# An antibody Fv against a GIY-YIG domain-containing protein

The target was a GIY-YIG domain-containing protein from unclassified Chloroflexota: MQFFVYILLNPDNRFYIGQTSDLQLRLQRHNEGKVISTKSRRPWKLVYSEQFDTRSEAISRERQLKRLKSKKALQALVAQ

The starting Fv was: VH: EVQLVESGGGLVQPGGSLRLSCAASEFTFSDYQMSWVRQAPGKGLEWVSVINTVGSAFYADSVKGRFTISRDNSKNTLYLQMNSLRAEDTGVYYCARNYLTDFDYWGQGTLVTVSS VL: DIQMTQSPSSLSASVGDRVTITCQASQDVYKFLNWYQQKPGKAPKLLIFDASKLHTGVPSRFSASGSGTDFTFTISSLQPEDIATYYCHQNNYLSGTFGQGTRLEIK

Backbone model:
């Protein structure tokens, strides 16, 4: 089973960082308004993902990315 | 200006292997996700694979298990190892730089022909 | 799979004509739709991203609009150098999908 850390981008250039075992389903839920933290800033596109063998690795990486707190740092990671 | 130059295409029999290379210059290669996109003769474009800045790779279902994308950031080079080639893999293979999942710069392409 | 269908598949027009190409997605792709130009014998080139934004250096005669499932690409006054095949591409999800292409010729 594979786990993912992902980064979403909306039209106002805001990023969202999450983790999931199913990238397509998770993106769909964000855009359907089923995720409270991203509902108001829809729509979202998936611009970056990293793949892991374990959920604990994905959660650890998610926390690391969330600590960056810099739009510039996230843009550099996703090639901007 | 960004430059991407593919090489390694050629004629190969079904079941054979090829390794494509893409030499990148005029940008910081290690900062960008990179893709391979192919085009069968007389047909449209098809995304093949992407590798991100930390080496995670994703593949189209049609090539999964047969193709491996990789990168060497010290050489500014993107690779595609193609194994178990089939006739439907015939086409021009483009190296492309990702910009937020757009393909903003492309190489000239290298031709792969899979034929008996 | 999200299918992208372009119309027409090919067209001929005269220099100075207004040219319009449409793209329809099988599912909502919001504004995450791009347009590429591929001139004969050349690599594709990004013209427009996020449905309507011109990529750097793209002439202002090119424009596009749309959202959801229906998108339009326009050349306001066709030039001889615009002979190409044009592709739409959705990138709501990482891998994305291209349309089948529209081949544009000059009369």

The site centred on the target strand from W44 to Q51, flanked by a helix bearing L23, Q24 and L27 and by the C-terminal residues L77 to Q80. All structures and effects came from computation, and none was measured experimentally.

Numbering is sequential along each chain and follows no antibody scheme. Residues without a chain label belong to the target. Each step started from the incumbent, the best design up to that point.

## The heavy-chain loops near the target's C-terminus

The first step was heavy-chain Y32→F, at a tyrosine that rested against target A79. The score hardly moved, so the starting design remained the incumbent. The phenylalanine lay against Q80 instead, and the hydroxyl seemed dispensable.

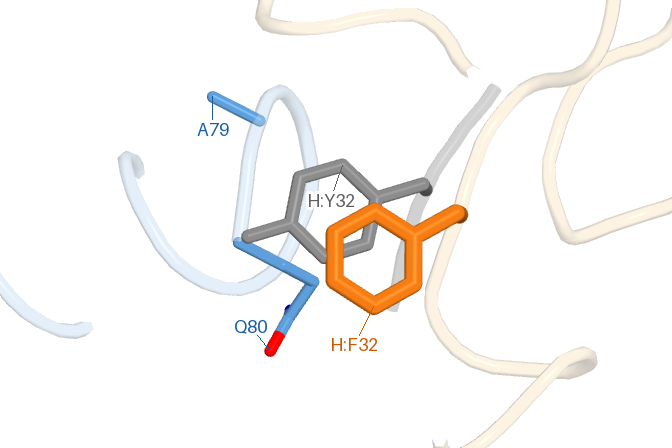
Heavy-chain Y32→F beside target A79 and Q80, with the old side chain gray, the new one orange and target residues blue. In every panel, a dashed line is a polar contact in that particular model; a bond that most other predictions lack is treated as absent in the text.

Heavy-chain N98→D changed a CDR-H3 residue that only grazed target A79. Computed binding went up, and this became the incumbent. The aspartate itself still made little contact, but its neighbours shifted. Heavy-chain D102 took over the salt bridge to K45 from light-chain D50, heavy-chain L100 gained a backbone hydrogen bond to K45, and heavy-chain Y99 reached A79. The benefit was probably indirect, with a reseated loop outweighing contacts lost at heavy-chain S56 and light-chain L94.

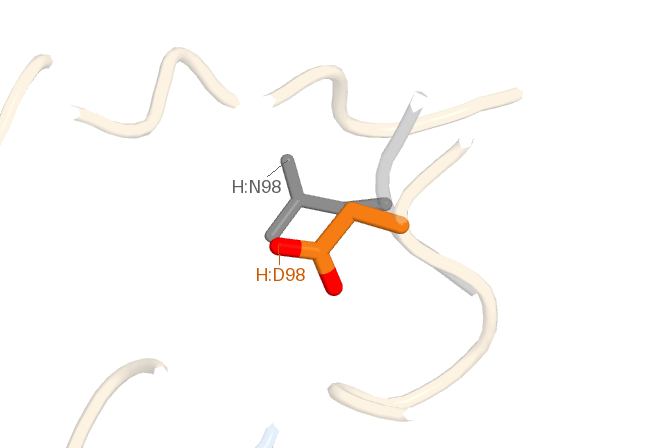
Heavy-chain N98→D, with no target residue near enough to be drawn.

## The helix face and the surroundings of K45

Light-chain Y93→R replaced a ring lying across target L23, Q24, L27 and L46. It was predicted to be harmless but offered no gain, and was not kept. The arginine hydrogen-bonded to Q24 while light-chain L94 regained L46, which may have offset the lost aromatic packing.

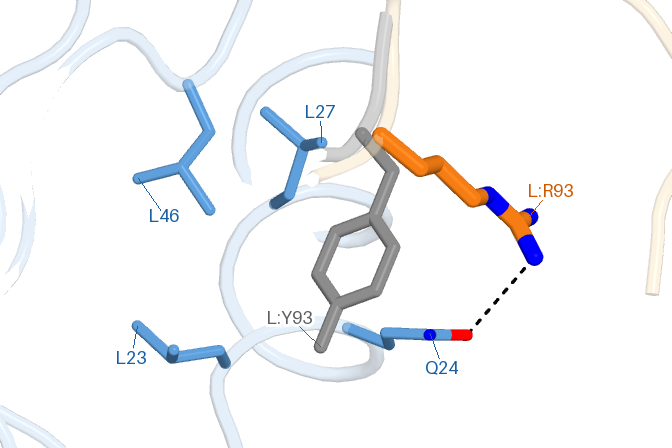
Light-chain Y93→R with target L23, Q24, L27 and L46.

Next, light-chain N91→G removed a side chain at the fringe of target K45. The variant was inferior by the score and was dropped. Light-chain D50 recovered its salt bridge, but heavy-chain Y99 lost Q80 and light-chain K53 lost a hydrogen bond to the P11 backbone. The asparagine may have helped hold the surrounding loops in shape.

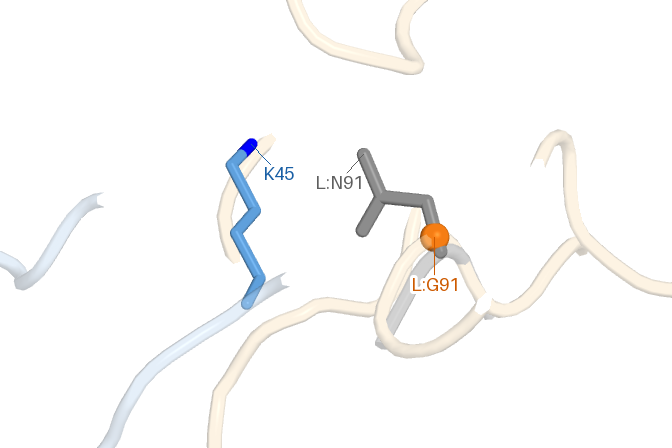
Light-chain N91→G near target K45.

Heavy-chain D102→G and light-chain F32→E came together. The aspartate had paired with target K45, and the phenylalanine had covered P11, P43, W44 and K45. Computed binding fell steeply, and the incumbent stood. The variant could not be placed reliably on the target. Losing both a charge partner and an aromatic surface around K45 was a plausible cause, though their shares could not be separated.

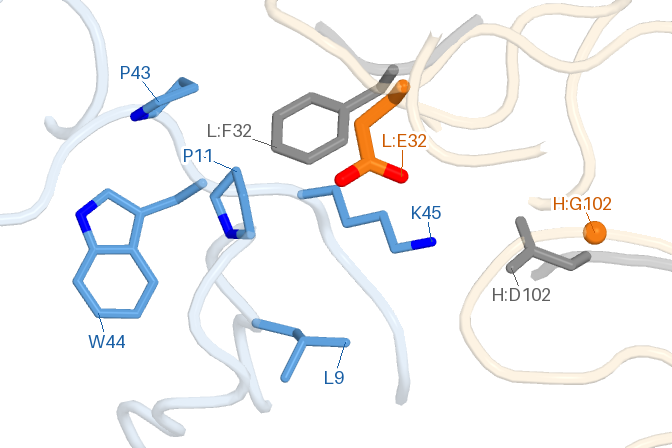
Light-chain F32→E and heavy-chain D102→G laid onto the earlier design's pose, with target L9, P11, P43, W44 and K45.

The following step combined heavy-chain Y32→F, beside target A79, with light-chain N92→L, whose main chain hydrogen-bonded to that of L46. The pair was predicted to be helpful, and both were carried forward. The leucine kept the backbone bond and added contact with L27, while the phenylalanine touched A79 and Q80. Since the heavy-chain mutation had been neutral earlier, the new hydrophobic contact with L27 seemed the likelier contributor, although the leucine was never introduced alone.

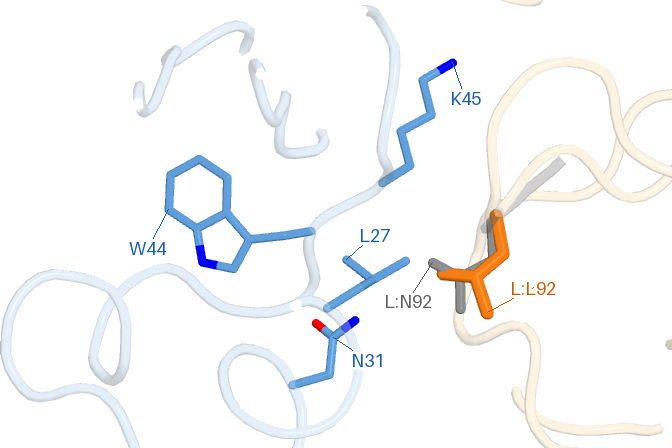
Light-chain N92→L with target L27, N31, W44 and K45.

## Along the central strand

Heavy-chain V54→Q altered a contact with target E50, and light-chain F32→L replaced the ring over P11, P43, W44 and K45. This variant was far inferior by the score and was discarded. No dependable model of the complex emerged. As in the earlier loss of this ring, a second mutation clouded the reading, but the patch may need a broad, flat side chain.

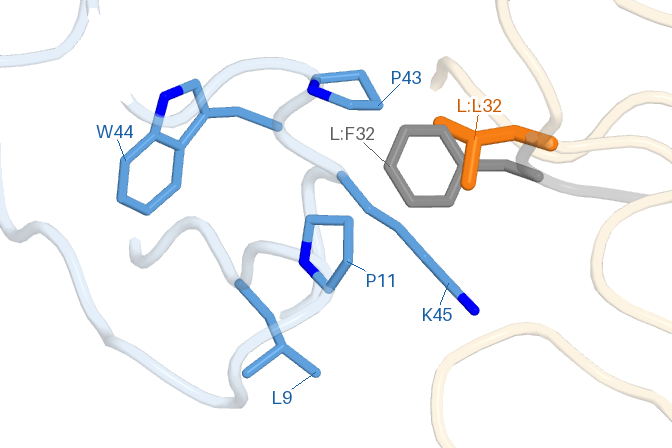
Light-chain F32→L with target L9, P11, P43, W44 and K45.

The reversion heavy-chain F32→Y, against target A79 and Q80, was paired with heavy-chain N52→S, where asparagine touched Y48 and hydrogen-bonded to the S49 backbone. Computed binding was essentially level, leaving the incumbent in place. The tyrosine kept the same partners. The serine retained Y48 but lost the hydrogen bond, perhaps compensated by heavy-chain Q33 settling against Y48.

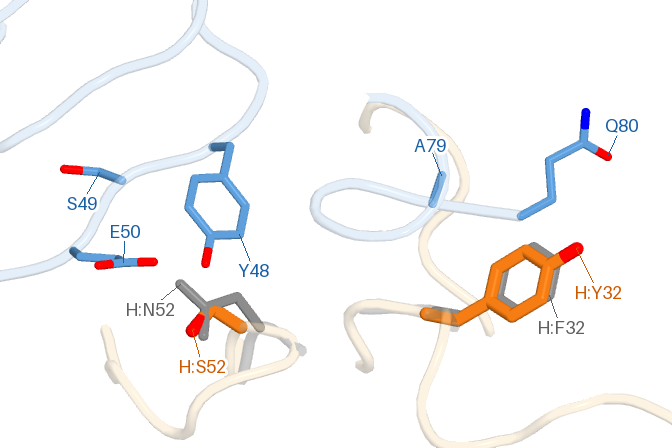
Heavy-chain N52→S and F32→Y with target Y48, S49, E50, A79 and Q80.

Heavy-chain Q33→Y exchanged a glutamine that hydrogen-bonded to the backbone of target V47. The mutation was predicted to be very harmful and was rejected. Tyrosine leaned on Y48 without making that bond. Heavy-chain T53 also lost its bond to L77, and heavy-chain A57 and F58 let go of Q51. The bulky ring probably displaced CDR-H2 as well as removing a polar anchor.

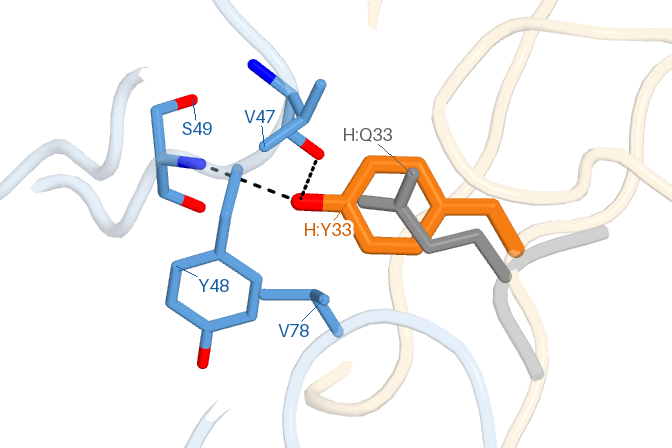
Heavy-chain Q33→Y with target V47, Y48, S49 and V78.

Heavy-chain T101→E was tried with light-chain Y93→F. The threonine had hydrogen-bonded to target K45 and touched V47, while the tyrosine lay on L23, Q24, L27 and L46. Computed binding dropped sharply, and the pair was set aside. The modelled arrangement was too uncertain to yield contacts. One possibility was that a long, charged glutamate fitted poorly against V47, despite the nearby lysine.

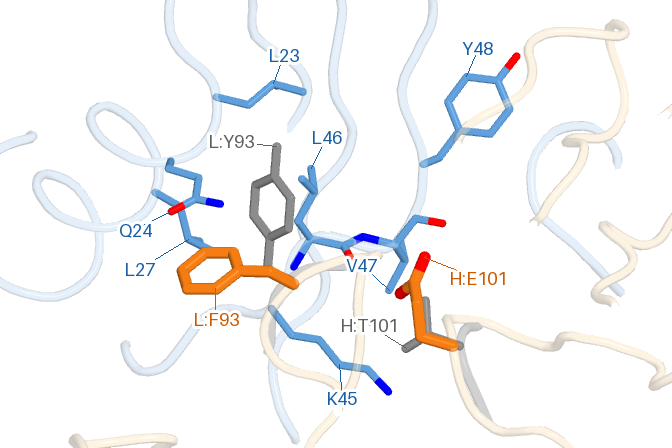
Light-chain Y93→F and heavy-chain T101→E laid onto the earlier design's pose, with target L23, Q24, L27 and K45 to Y48.

## The light-chain loops and the rim of the site

Light-chain N91→S put a small polar residue where asparagine had just brushed target K45. By the score it was inferior, so the asparagine stayed. Serine was equally peripheral. Light-chain L92 gained K45, but heavy-chain F32 lost Q80 and light-chain K53 again lost its bond to P11. Together with the glycine result, this suggested a structural role that smaller residues could not fill.

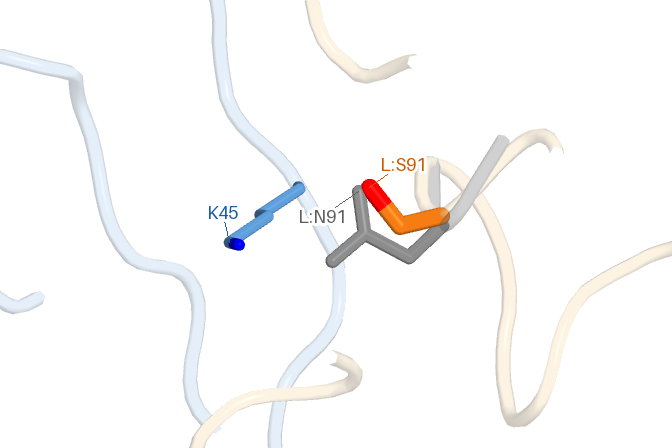
Light-chain N91→S near target K45.

Heavy-chain Y99→F and light-chain Y30→R changed tyrosines on opposite flanks, the former against target A79 and Q80, the latter against N31 and P43. Computed binding went down, and neither was kept. The arginine preserved its position's contacts and added a hydrogen bond to the N31 backbone. The phenylalanine moved to L77 and V78, while heavy-chain T53 lost its bond to L77 and heavy-chain L100 lost A79. That disturbance may have outweighed the new bond.

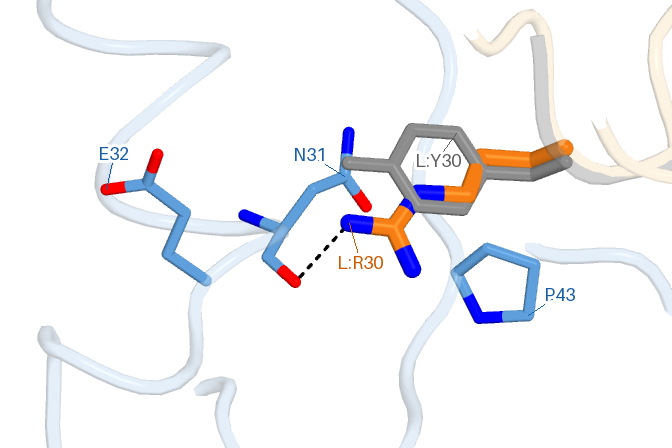
Light-chain Y30→R with target N31, E32 and P43.

Heavy-chain N52→D, at the contact with target Y48 and S49, accompanied light-chain L94→Y, where leucine touched L46 and shared a backbone hydrogen bond with it. The combination was predicted to be severely harmful and went no further. Both new residues kept their packing but lost their hydrogen bonds, and heavy-chain A57 and L100 lost contacts too. Serine had given up the S49 bond without evident cost, so the added charge or the larger ring seemed a likelier cause.

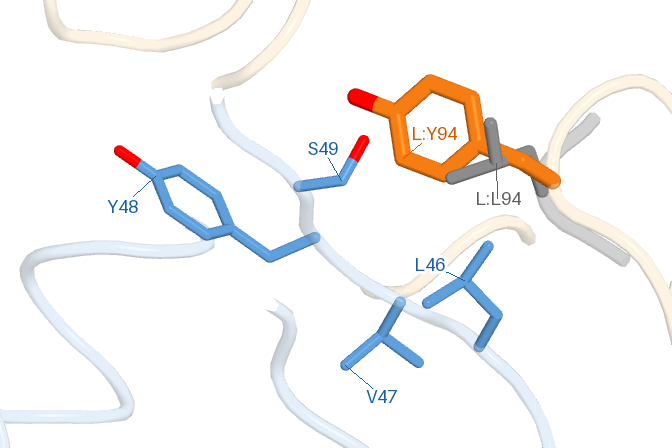
Light-chain L94→Y with target L46, V47, Y48 and S49.

Light-chain D50→W replaced an aspartate by then only skimming target P11 and K45, and light-chain Y93→F trimmed the tyrosine on L23, Q24, L27 and L46. This variant was superior by the score and became the incumbent. Tryptophan lay against P11, phenylalanine kept all the tyrosine's partners, and light-chain L94 gained V47. Aromatic rings pack well against proline, which may have repaid the loss of the light-chain K53 bond to P11, though neither mutation was tested alone. The tolerance of phenylalanine here also cast suspicion on heavy-chain T101→E in the earlier pairing.

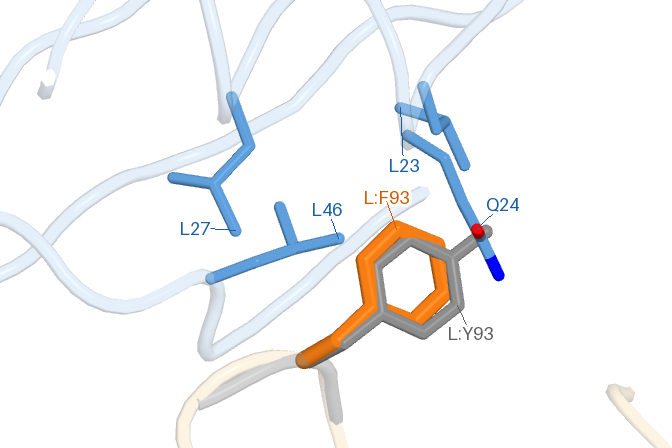
Light-chain Y93→F with target L23, Q24, L27 and L46.

Light-chain L92→I moved the branch point of a residue that touched target L27 and shared a backbone bond with L46. Computed binding was about the same, and leucine was retained. Isoleucine preserved the bond but contacted K45 in place of L27, while light-chain L94 lost V47. Either hydrophobic shape apparently fitted.

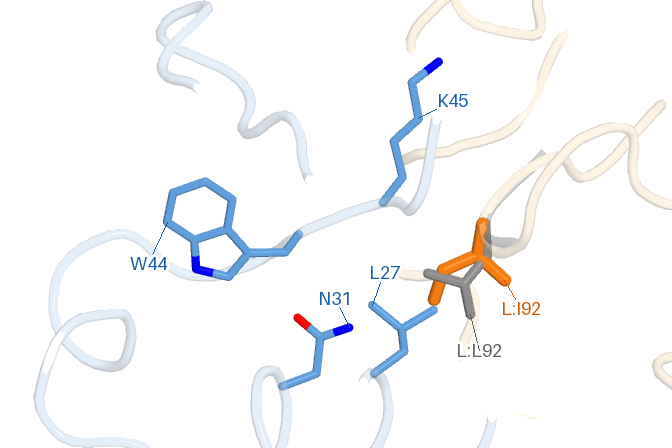
Light-chain L92→I with target L27, N31, W44 and K45.

## The interface as a whole

The best design carried heavy-chain Y32→F and N98→D with light-chain D50→W, N92→L and Y93→F. It was far superior to the start by the score, and its interface was predicted with confidence.

Its sequence was: VH: EVQLVESGGGLVQPGGSLRLSCAASEFTFSDFQMSWVRQAPGKGLEWVSVINTVGSAFYADSVKGRFTISRDNSKNTLYLQMNSLRAEDTGVYYCARDYLTDFDYWGQGTLVTVSS VL: DIQMTQSPSSLSASVGDRVTITCQASQDVYKFLNWYQQKPGKAPKLLIFWASKLHTGVPSRFSASGSGTDFTFTISSLQPEDIATYYCHQNLFLSGTFGQGTRLEIK

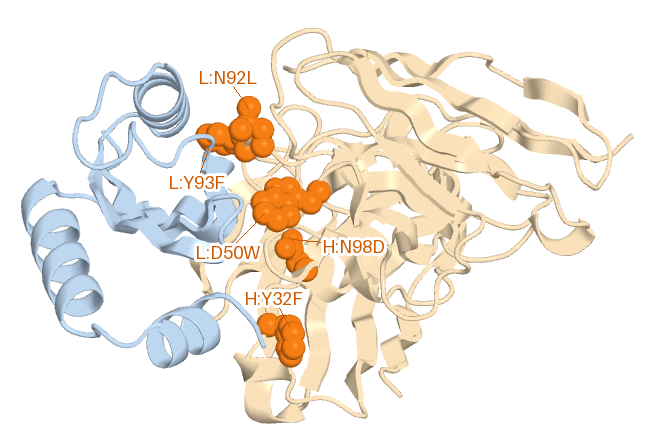
The whole final complex, with the target pale blue, the binder pale orange and side chains that differ from the start as orange spheres.

The predictions favored a binder that satisfied the backbone of the target's central strand, through glutamine at heavy-chain 33 and the main chain of light-chain 92 and 94. Around K45 they favored a compact polar residue at heavy-chain 101 and an acid at heavy-chain 102, apparently supported by aspartate at heavy-chain 98. Heavy-chain L100 covered the adjacent hydrophobic patch, including L9, F15, V47 and V78.

On the flanks, the preferred design had aromatics at light-chain 32 over P43 to K45 and at light-chain 50 against P11, with a branched hydrophobic residue at light-chain 92. Heavy-chain 32 accepted tyrosine or phenylalanine, and light-chain 93 tolerated even arginine.

The predictions argued most directly against a bulky ring at heavy-chain 33 and against shrinking light-chain N91. On the weaker evidence of paired mutations, they also disfavored removing the light-chain F32 ring, adding acids at heavy-chain 52 or 101, and enlarging light-chain L94.